Interviewer: The target is a DUF86 domain-containing protein: MSREYNLYLRDILEAIGRINRYTRGMNYEEFLANDLVQGGVIRNLMVIGEAVKLIPEPLKCEHADISWRKIAGMRDILIHAYFGIHNEII

The starting binder is an antibody Fv: VH: EVQLVQSGGGLVKPGGSLRLSCAASGITFSYSIMSWVRQAPGKGLEWVSVIFVGDYINYADSVKGRFTISRDNSKNTLYLQMNSLRAEDTAVYYCARIYFWFFQATYFDYWGQGTLVTVSS VL: DIQMTQSPSSLSASVGDRVTITCRASQSIGNELNWYQQKPGKAPKLLIYAASNLQSGVPSRFSGSGSETEFTLTISSLHPDDFATYYCQQDDSLTSYTFGQGTKVEIK

Modelled complex:
Amino acid sequence: MSREYNLYLRDILEAIGRINRYTRGMNYEEFLANDLVQGGVIRNLMVIGEAVKLIPEPLKCEHADISWRKIAGMRDILIHAYFGIHNEII
Amino acid sequence: EVQLVQSGGGLVKPGGSLRLSCAASGITFSYSIMSWVRQAPGKGLEWVSVIFVGDYINYADSVKGRFTISRDNSKNTLYLQMNSLRAEDTAVYYCARIYFWFFQATYFDYWGQGTLVTVSS
Amino acid sequence: DIQMTQSPSSLSASVGDRVTITCRASQSIGNELNWYQQKPGKAPKLLIYAASNLQSGVPSRFSGSGSETEFTLTISSLHPDDFATYYCQQDDSLTSYTFGQGTKVEIK
Repeated sequence: MSREYNLYLRDILEAIGRINRYTRGMNYEEFLANDLVQGGVIRNLMVIGEAVKLIPEPLKCEHADISWRKIAGMRDILIHAYFGIHNEII
Repeated sequence: EVQLVQSGGGLVKPGGSLRLSCAASGITFSYSIMSWVRQAPGKGLEWVSVIFVGDYINYADSVKGRFTISRDNSKNTLYLQMNSLRAEDTAVYYCARIYFWFFQATYFDYWGQGTLVTVSS
Repeated sequence: DIQMTQSPSSLSASVGDRVTITCRASQSIGNELNWYQQKPGKAPKLLIYAASNLQSGVPSRFSGSGSETEFTLTISSLHPDDFATYYCQQDDSLTSYTFGQGTKVEIK
């Protein structure tokens, strides 16, 4: 059972790593002008948001190095932020 | 140059209402995360509310049900509608922008000049 | 709710002194802590973000350290311009924020 949850933890950590790589060296204005990077970031936030739903609370406590509350906040606003950004660009 | 210019404060009786305004320039307002933070006289900073790009909103427990944050992107203006005001709501109110950079940084980077709200009989 | 407790509430120090301010979170917040300086009649100014990162334009005598629940702001050699109130602030959640109660630094 705990081994299955390690796959979800790995998916979360890999998605965070991808977001960090995609946004490296960018400022806020460059990010807002780059819909390809925005799409990549949103996709990985969705991966994180789905995987987090499958992580039991005791396992989250064991991994205090992960910003679980920030991840939950991003999940709560993810779709609205994406649609807001995308609609204004289009 | 970024500017957040506030207006709308004043003296009001308990149970009354006020609307605070914060006009932004020098930022891309429609993509900005905006917030209200207050400071009672001689006291510390207290977060009040946040509004995100997609209009996701949250409030501090102390103001839920009485305060409403909103924005008008066509006017680059943030609002705080304060209803059912109490003496403990007396404070300088700041509007602020939250800088957000995913998992690396989140902080209040630009602040308005502050607007005093006094709730007194 | 995450509570932030600063210590001391106030202190008096002389120019040139080393000053240390601590901030304790009621729950682990990783490194999701910022420090602000506020002078009377002014809005706060960011000093440190993500526990230890110095904001651009902030003098190098300011430093931050700590993680999880215990955080420290250090001023290595106090300047007259450093007379102010200092606040820690957690950003562990995008949807809510909490400030410490503040630490007033007075020049002796």

Where do they meet?

Designer: On a mostly helical surface, where hydrophobic I19, F31, M74 and I77 lie alongside charged E29, R69 and K70. Target residues carry no prefix, while H: and L: mark the binder's heavy and light chains, each numbered sequentially. Every structure and outcome here is computed, and none is measured.

Interviewer: H:F103, in CDR-H3, rests against I16, I19, I71 and M74. Does the H:F103V candidate gain or lose affinity?

Designer: It loses a great deal of predicted affinity, and no reliable pose emerges. Valine is hydrophobic but probably too short to fill that patch. The starting design remains the running best.

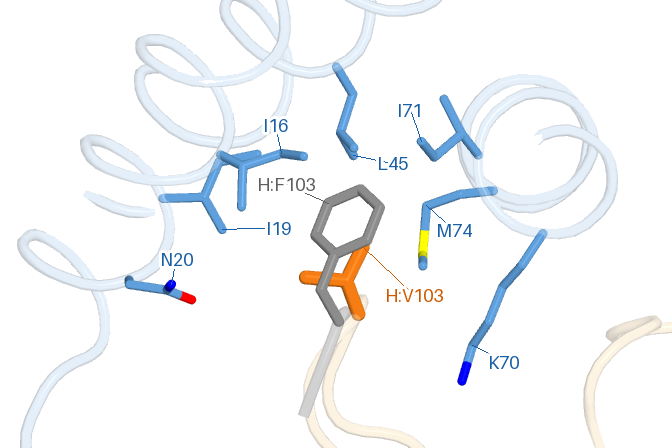
H:F103V near I16, I19, I71 and M74, with the old side chain gray, the new one orange and target residues blue. In every panel, a dashed line is a polar contact in that particular model; the text goes by what most predictions agree on, which may be fewer bonds.

Interviewer: Is H:F103L, at that same patch, an improvement or a regression?

Designer: Neither; it is predicted to perform on par, so phenylalanine stays. Leucine touches K70 and M74, while H:F102 picks up L78 and H:W101 leaves T23, M26 and Y28. Leucine's longer reach than valine may let it stand in for the ring.

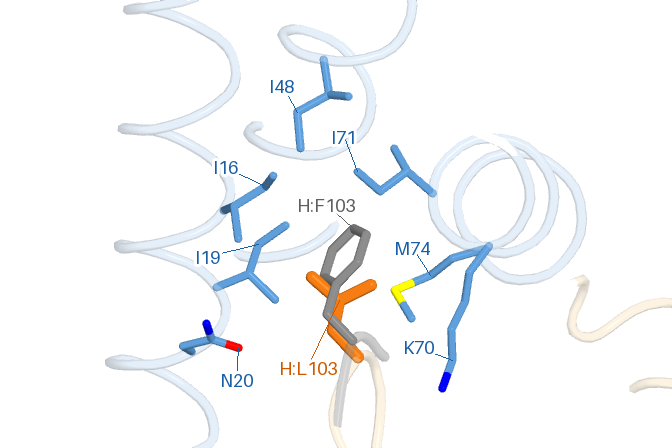
H:F103L among I16, I19, K70 and M74.

Interviewer: L:D92, in CDR-L3, lies against R69, forms a salt bridge with it, and shares a backbone hydrogen bond with K70. Should L:D92N bind worse than the running best?

Designer: No, it is expected to bind about the same, and it isn't kept. Asparagine loses the salt bridge, retains the other contacts and hydrogen-bonds to S67. L:S28 loses its bond to R69, but a new salt bridge between L:D91 and K70 may compensate.

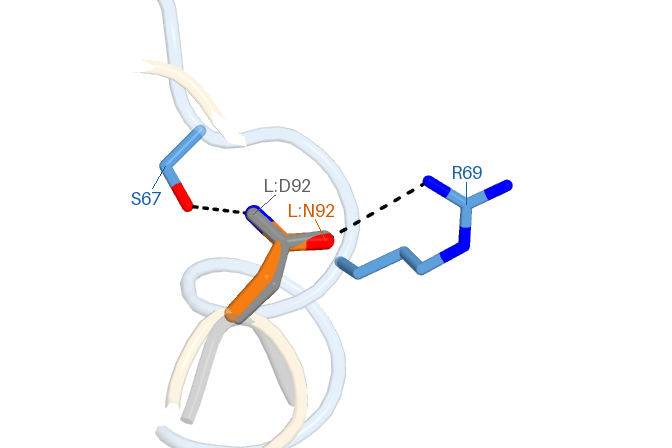
L:D92N beside S67 and R69.

Interviewer: H:F52, in CDR-H2, leans on I77. Would H:F52H make a stronger or weaker binder?

Designer: Neither; the prediction is comparable, so phenylalanine remains. Histidine still meets I77, although the L:S28 bond to R69 goes. A smaller, more polar ring apparently suffices for this contact.

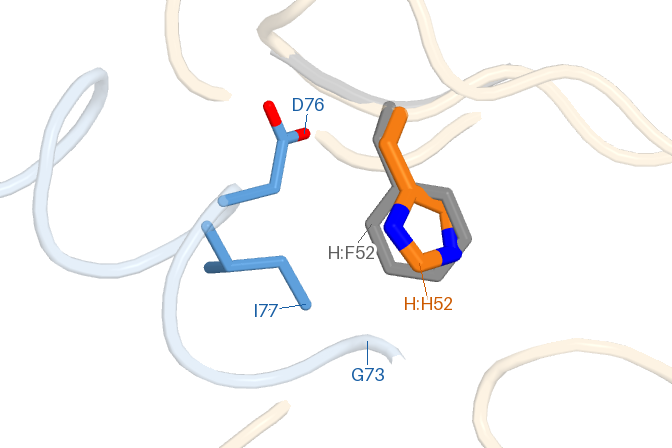
H:F52H near G73, D76 and I77, with the old binder laid onto the new pose.

Interviewer: Back to L:D92 and its contacts with R69 and K70. Does L:D92H render the binder less effective?

Designer: Yes, far less effective in the prediction, with no dependable pose, so it is dropped. Since neutral asparagine is tolerated, the ring's bulk or shape is a likelier cause than the missing charge.

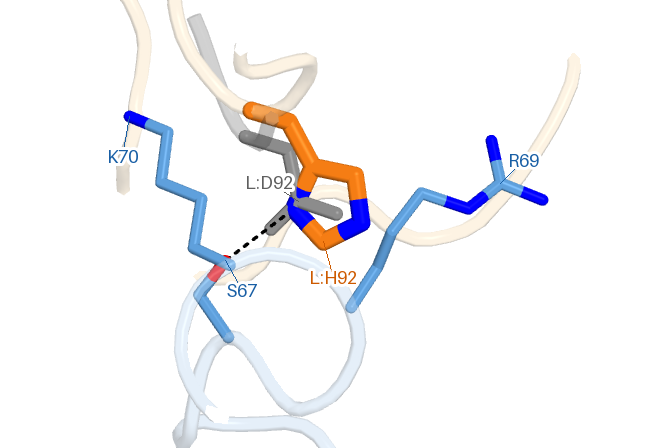
L:D92H next to S67, R69 and K70.

Interviewer: L:L94, also in CDR-L3, touches K70, M74 and I77. Is L:L94E worth synthesizing for tighter binding?

Designer: No, it is predicted to bind worse, and its placement is uncertain. Glutamate might seem a partner for K70, but it probably pays for bringing a charge against nonpolar M74 and I77.

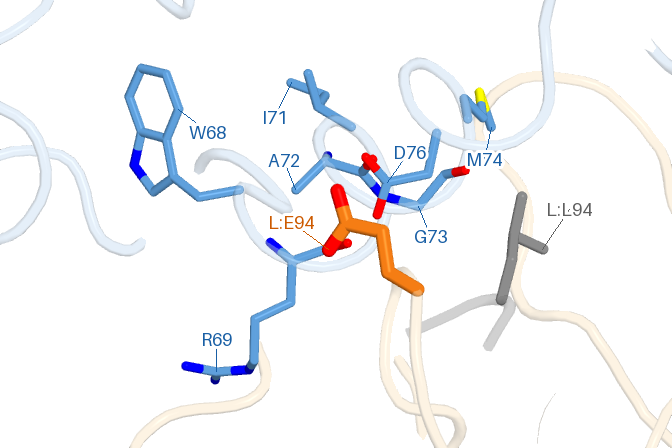
L:L94E near R69, G73 and M74, with the variant laid onto the earlier design's pose.

Interviewer: H:S30, in CDR-H1, has no consistent contact with the target. Does H:S30Y gain or lose affinity?

Designer: Neither; computed affinity is essentially unchanged, and serine stays. Tyrosine reaches I85, but that extra contact may be too peripheral to matter.

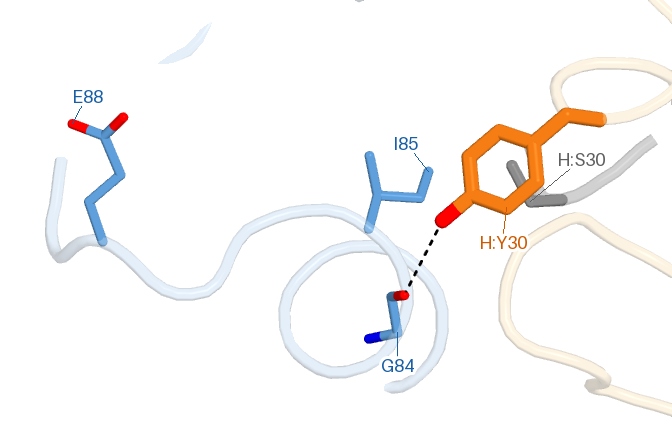
H:S30Y beside G84, I85 and E88.

Interviewer: Returning to H:F103, against I16, I19, I71 and M74, is H:F103S an improvement or a regression?

Designer: A large predicted regression, without a trustworthy pose, so it is discarded. Serine is small and polar. Together with valine and leucine, it suggests that this patch needs a hydrophobic side chain of sufficient length.

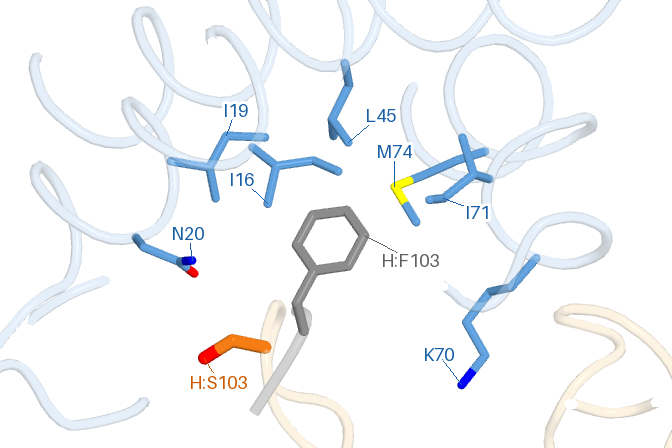
H:F103S among I16, I19, I71 and M74.

Interviewer: H:F100, in CDR-H3, sits against M74. Should H:F100L bind worse than the running best?

Designer: No, it is predicted to bind better, and it becomes the running best. Leucine lies against Y28, and their backbones hydrogen-bond. H:V53 also meets Y28, H:Y99 meets N27, and H:R97 forms a salt bridge with E29, while H:W101 gives up T23, M26 and Y28. The smaller side chain probably lets the loop settle differently along this stretch.

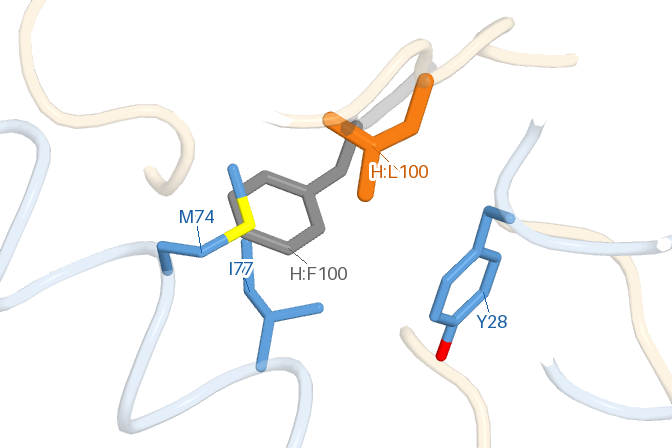
H:F100L with Y28, M74 and I77.

Interviewer: In that design, H:Y31 of CDR-H1 touches L32 and I85. Would H:Y31M make a stronger or weaker binder?

Designer: Weaker, by prediction, so tyrosine stays. Methionine holds only L32, and the pose shifts. H:T28 gains hydrogen bonds to E29 and contact with L32, but H:I33 leaves Y28, and H:V53 leaves both Y28 and L32. The rigid ring may help hold the heavy chain in position.

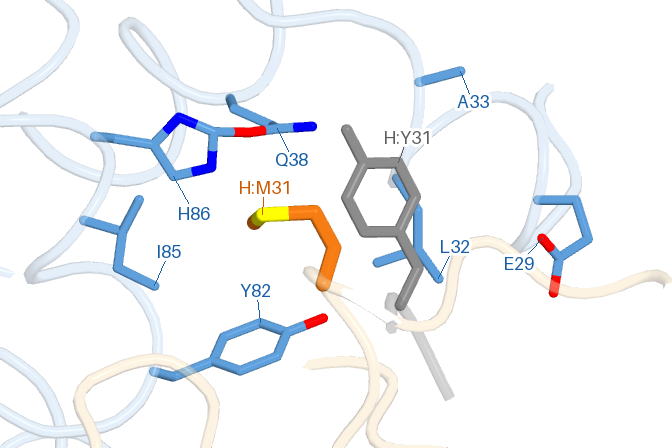
H:Y31M near E29, L32, A33 and I85.

Interviewer: L:Q27, in CDR-L1, hydrogen-bonds to R69. Does L:Q27L make the binder less effective?

Designer: No, it is modelled as about equally effective, and it isn't adopted. Leucine's side chain cannot make that bond and only grazes R69, which suggests the bond contributes little.

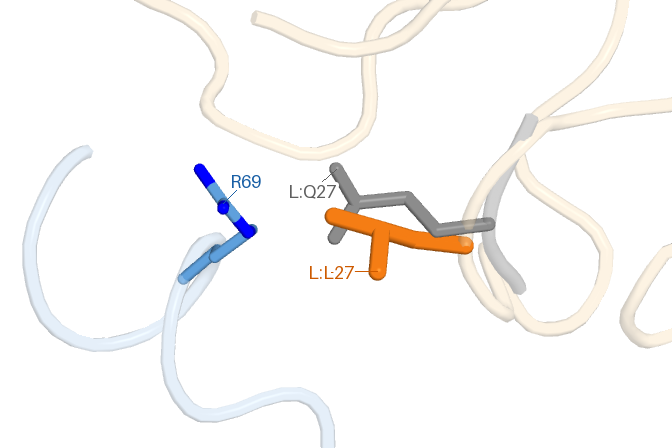
L:Q27L beside R69.

Interviewer: L:D92 still has its salt bridge to R69. Is L:D92Y worth making if I want tighter binding?

Designer: No, it is expected to bind far worse. There is no convincing pose to inspect, but the result echoes histidine: an aromatic ring probably doesn't fit here.

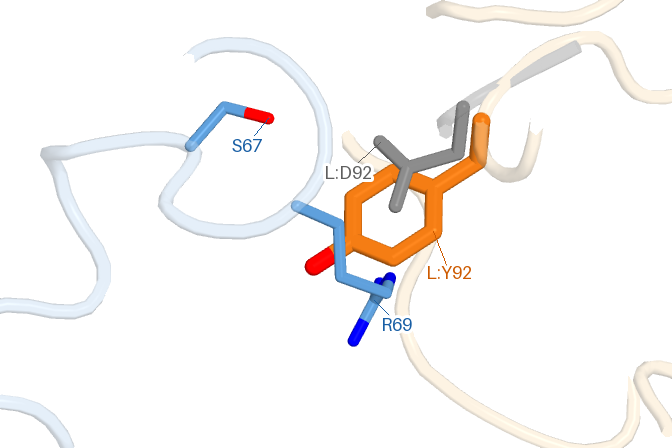
L:D92Y near S67 and R69, with the variant laid onto the earlier design's pose.

Interviewer: H:F102, in CDR-H3, now nestles among T23, M26, N27, Y28, F31, M74 and L78. Does H:F102H gain or lose affinity?

Designer: Neither; predicted affinity is about level, so the running best stands. Histidine merely brushes G25 and M26. The H:R97 salt bridge, the H:Y99 contact with N27 and the H:L100 backbone bond all go. H:F103 picks up T23, N27 and Y28, which may compensate, though the contacts don't fully explain the tie.

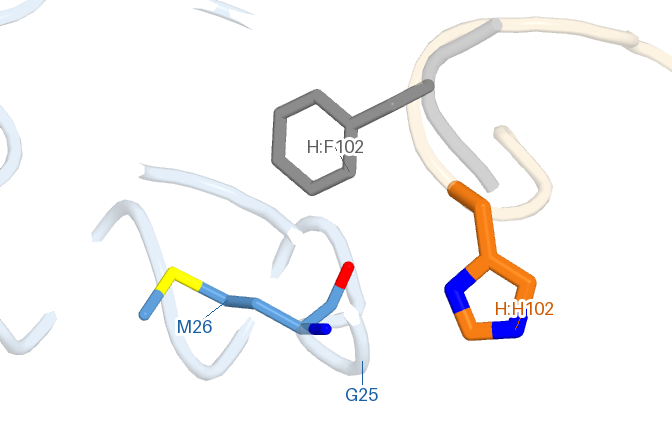
H:F102H by G25 and M26, with the old binder laid onto the new pose.

Interviewer: Starting from that same phenylalanine and its contacts, is H:F102I an improvement or a regression?

Designer: A predicted improvement, carried forward with H:F100L. Isoleucine keeps T23, N27, F31, M74 and L78, and its backbone hydrogen-bonds to that of M26. H:V53 gains a backbone hydrogen bond to Y28, H:L100 reaches M74 and H:W101 meets G25, while H:F103 leaves K70. A compact, branched side chain may fill the hydrophobic space while letting the backbones approach.

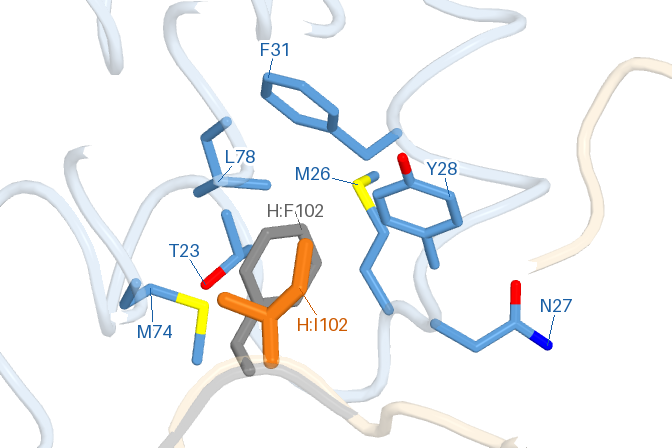
H:F102I among T23, M26, F31, M74 and L78.

Interviewer: L:D92 now hydrogen-bonds to S67 as well as pairing with R69. Should L:D92N bind worse in this setting?

Designer: No, the prediction is again about the same, and aspartate stays. Asparagine hardly reaches R69, and H:I102 loses L78. Even so, the swap is tolerated, reinforcing the inference that size matters more than charge here.

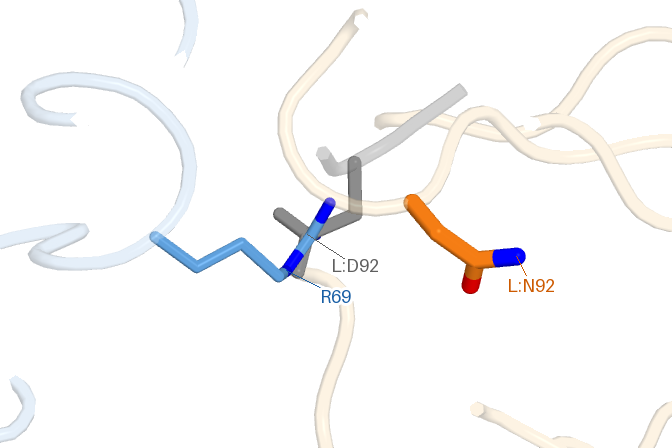
L:D92N beside R69, with the old binder laid onto the new pose.

Interviewer: H:W101, in CDR-H3, currently touches only G25. Would you call the H:W101L candidate stronger or weaker?

Designer: Stronger, as modelled, and it becomes the running best. Leucine lies along G25, M26 and N27, while H:F103 regains K70 and adds a backbone hydrogen bond to it. Leucine probably follows this target loop more closely than bulky tryptophan can.

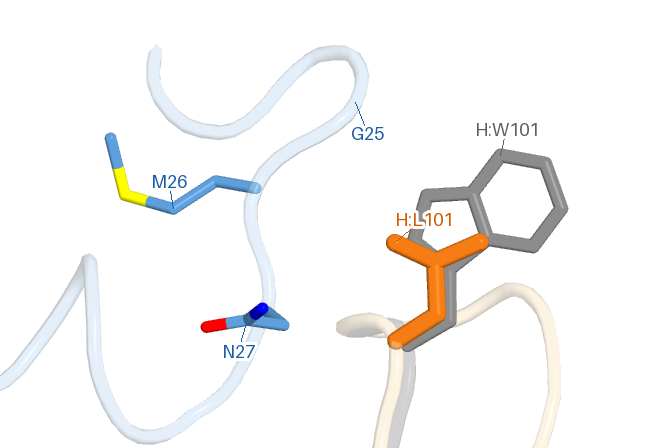
H:W101L alongside G25, M26 and N27.

Interviewer: Which design is best overall?

Designer: The one combining H:F100L, H:F102I and H:W101L. It is predicted to bind far better than the start, with a confidently modelled interface. Its sequence is: VH: EVQLVQSGGGLVKPGGSLRLSCAASGITFSYSIMSWVRQAPGKGLEWVSVIFVGDYINYADSVKGRFTISRDNSKNTLYLQMNSLRAEDTAVYYCARIYLLIFQATYFDYWGQGTLVTVSS VL: DIQMTQSPSSLSASVGDRVTITCRASQSIGNELNWYQQKPGKAPKLLIYAASNLQSGVPSRFSGSGSETEFTLTISSLHPDDFATYYCQQDDSLTSYTFGQGTKVEIK

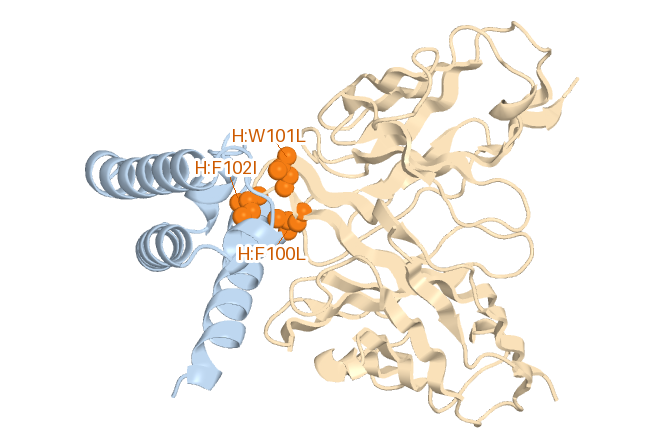
The whole final complex, with the target pale blue, the binder pale orange and the side chains changed by H:F100L, H:W101L and H:F102I as orange spheres.

Interviewer: So what does this target want from a binder?

Designer: The predictions favor a hydrophobic CDR-H3 with medium-sized aliphatic side chains: H:L100 against Y28, M74 and I77, H:L101 along the G25 to N27 loop, and H:I102 against T23, F31, M74 and L78. Backbone hydrogen bonds to M26 and Y28 accompany that fit, as does the salt bridge from H:R97 to E29. H:F103 needs hydrophobic reach, which phenylalanine or leucine supplies.

Around that core, they favor tyrosine at H:Y31, nonpolar L:L94 against M74 and I77, and a compact aspartate or asparagine at L:D92. H:V53 on Y28, H:Y56 on D76 and L:E32 paired with K70 also form part of the interface, though no swap tests them. The swaps at H:S30, H:F52 and L:Q27 make little predicted difference.

The predictions argue against short side chains at H:F103, rings at L:D92, a negative charge at L:L94 and methionine at H:Y31.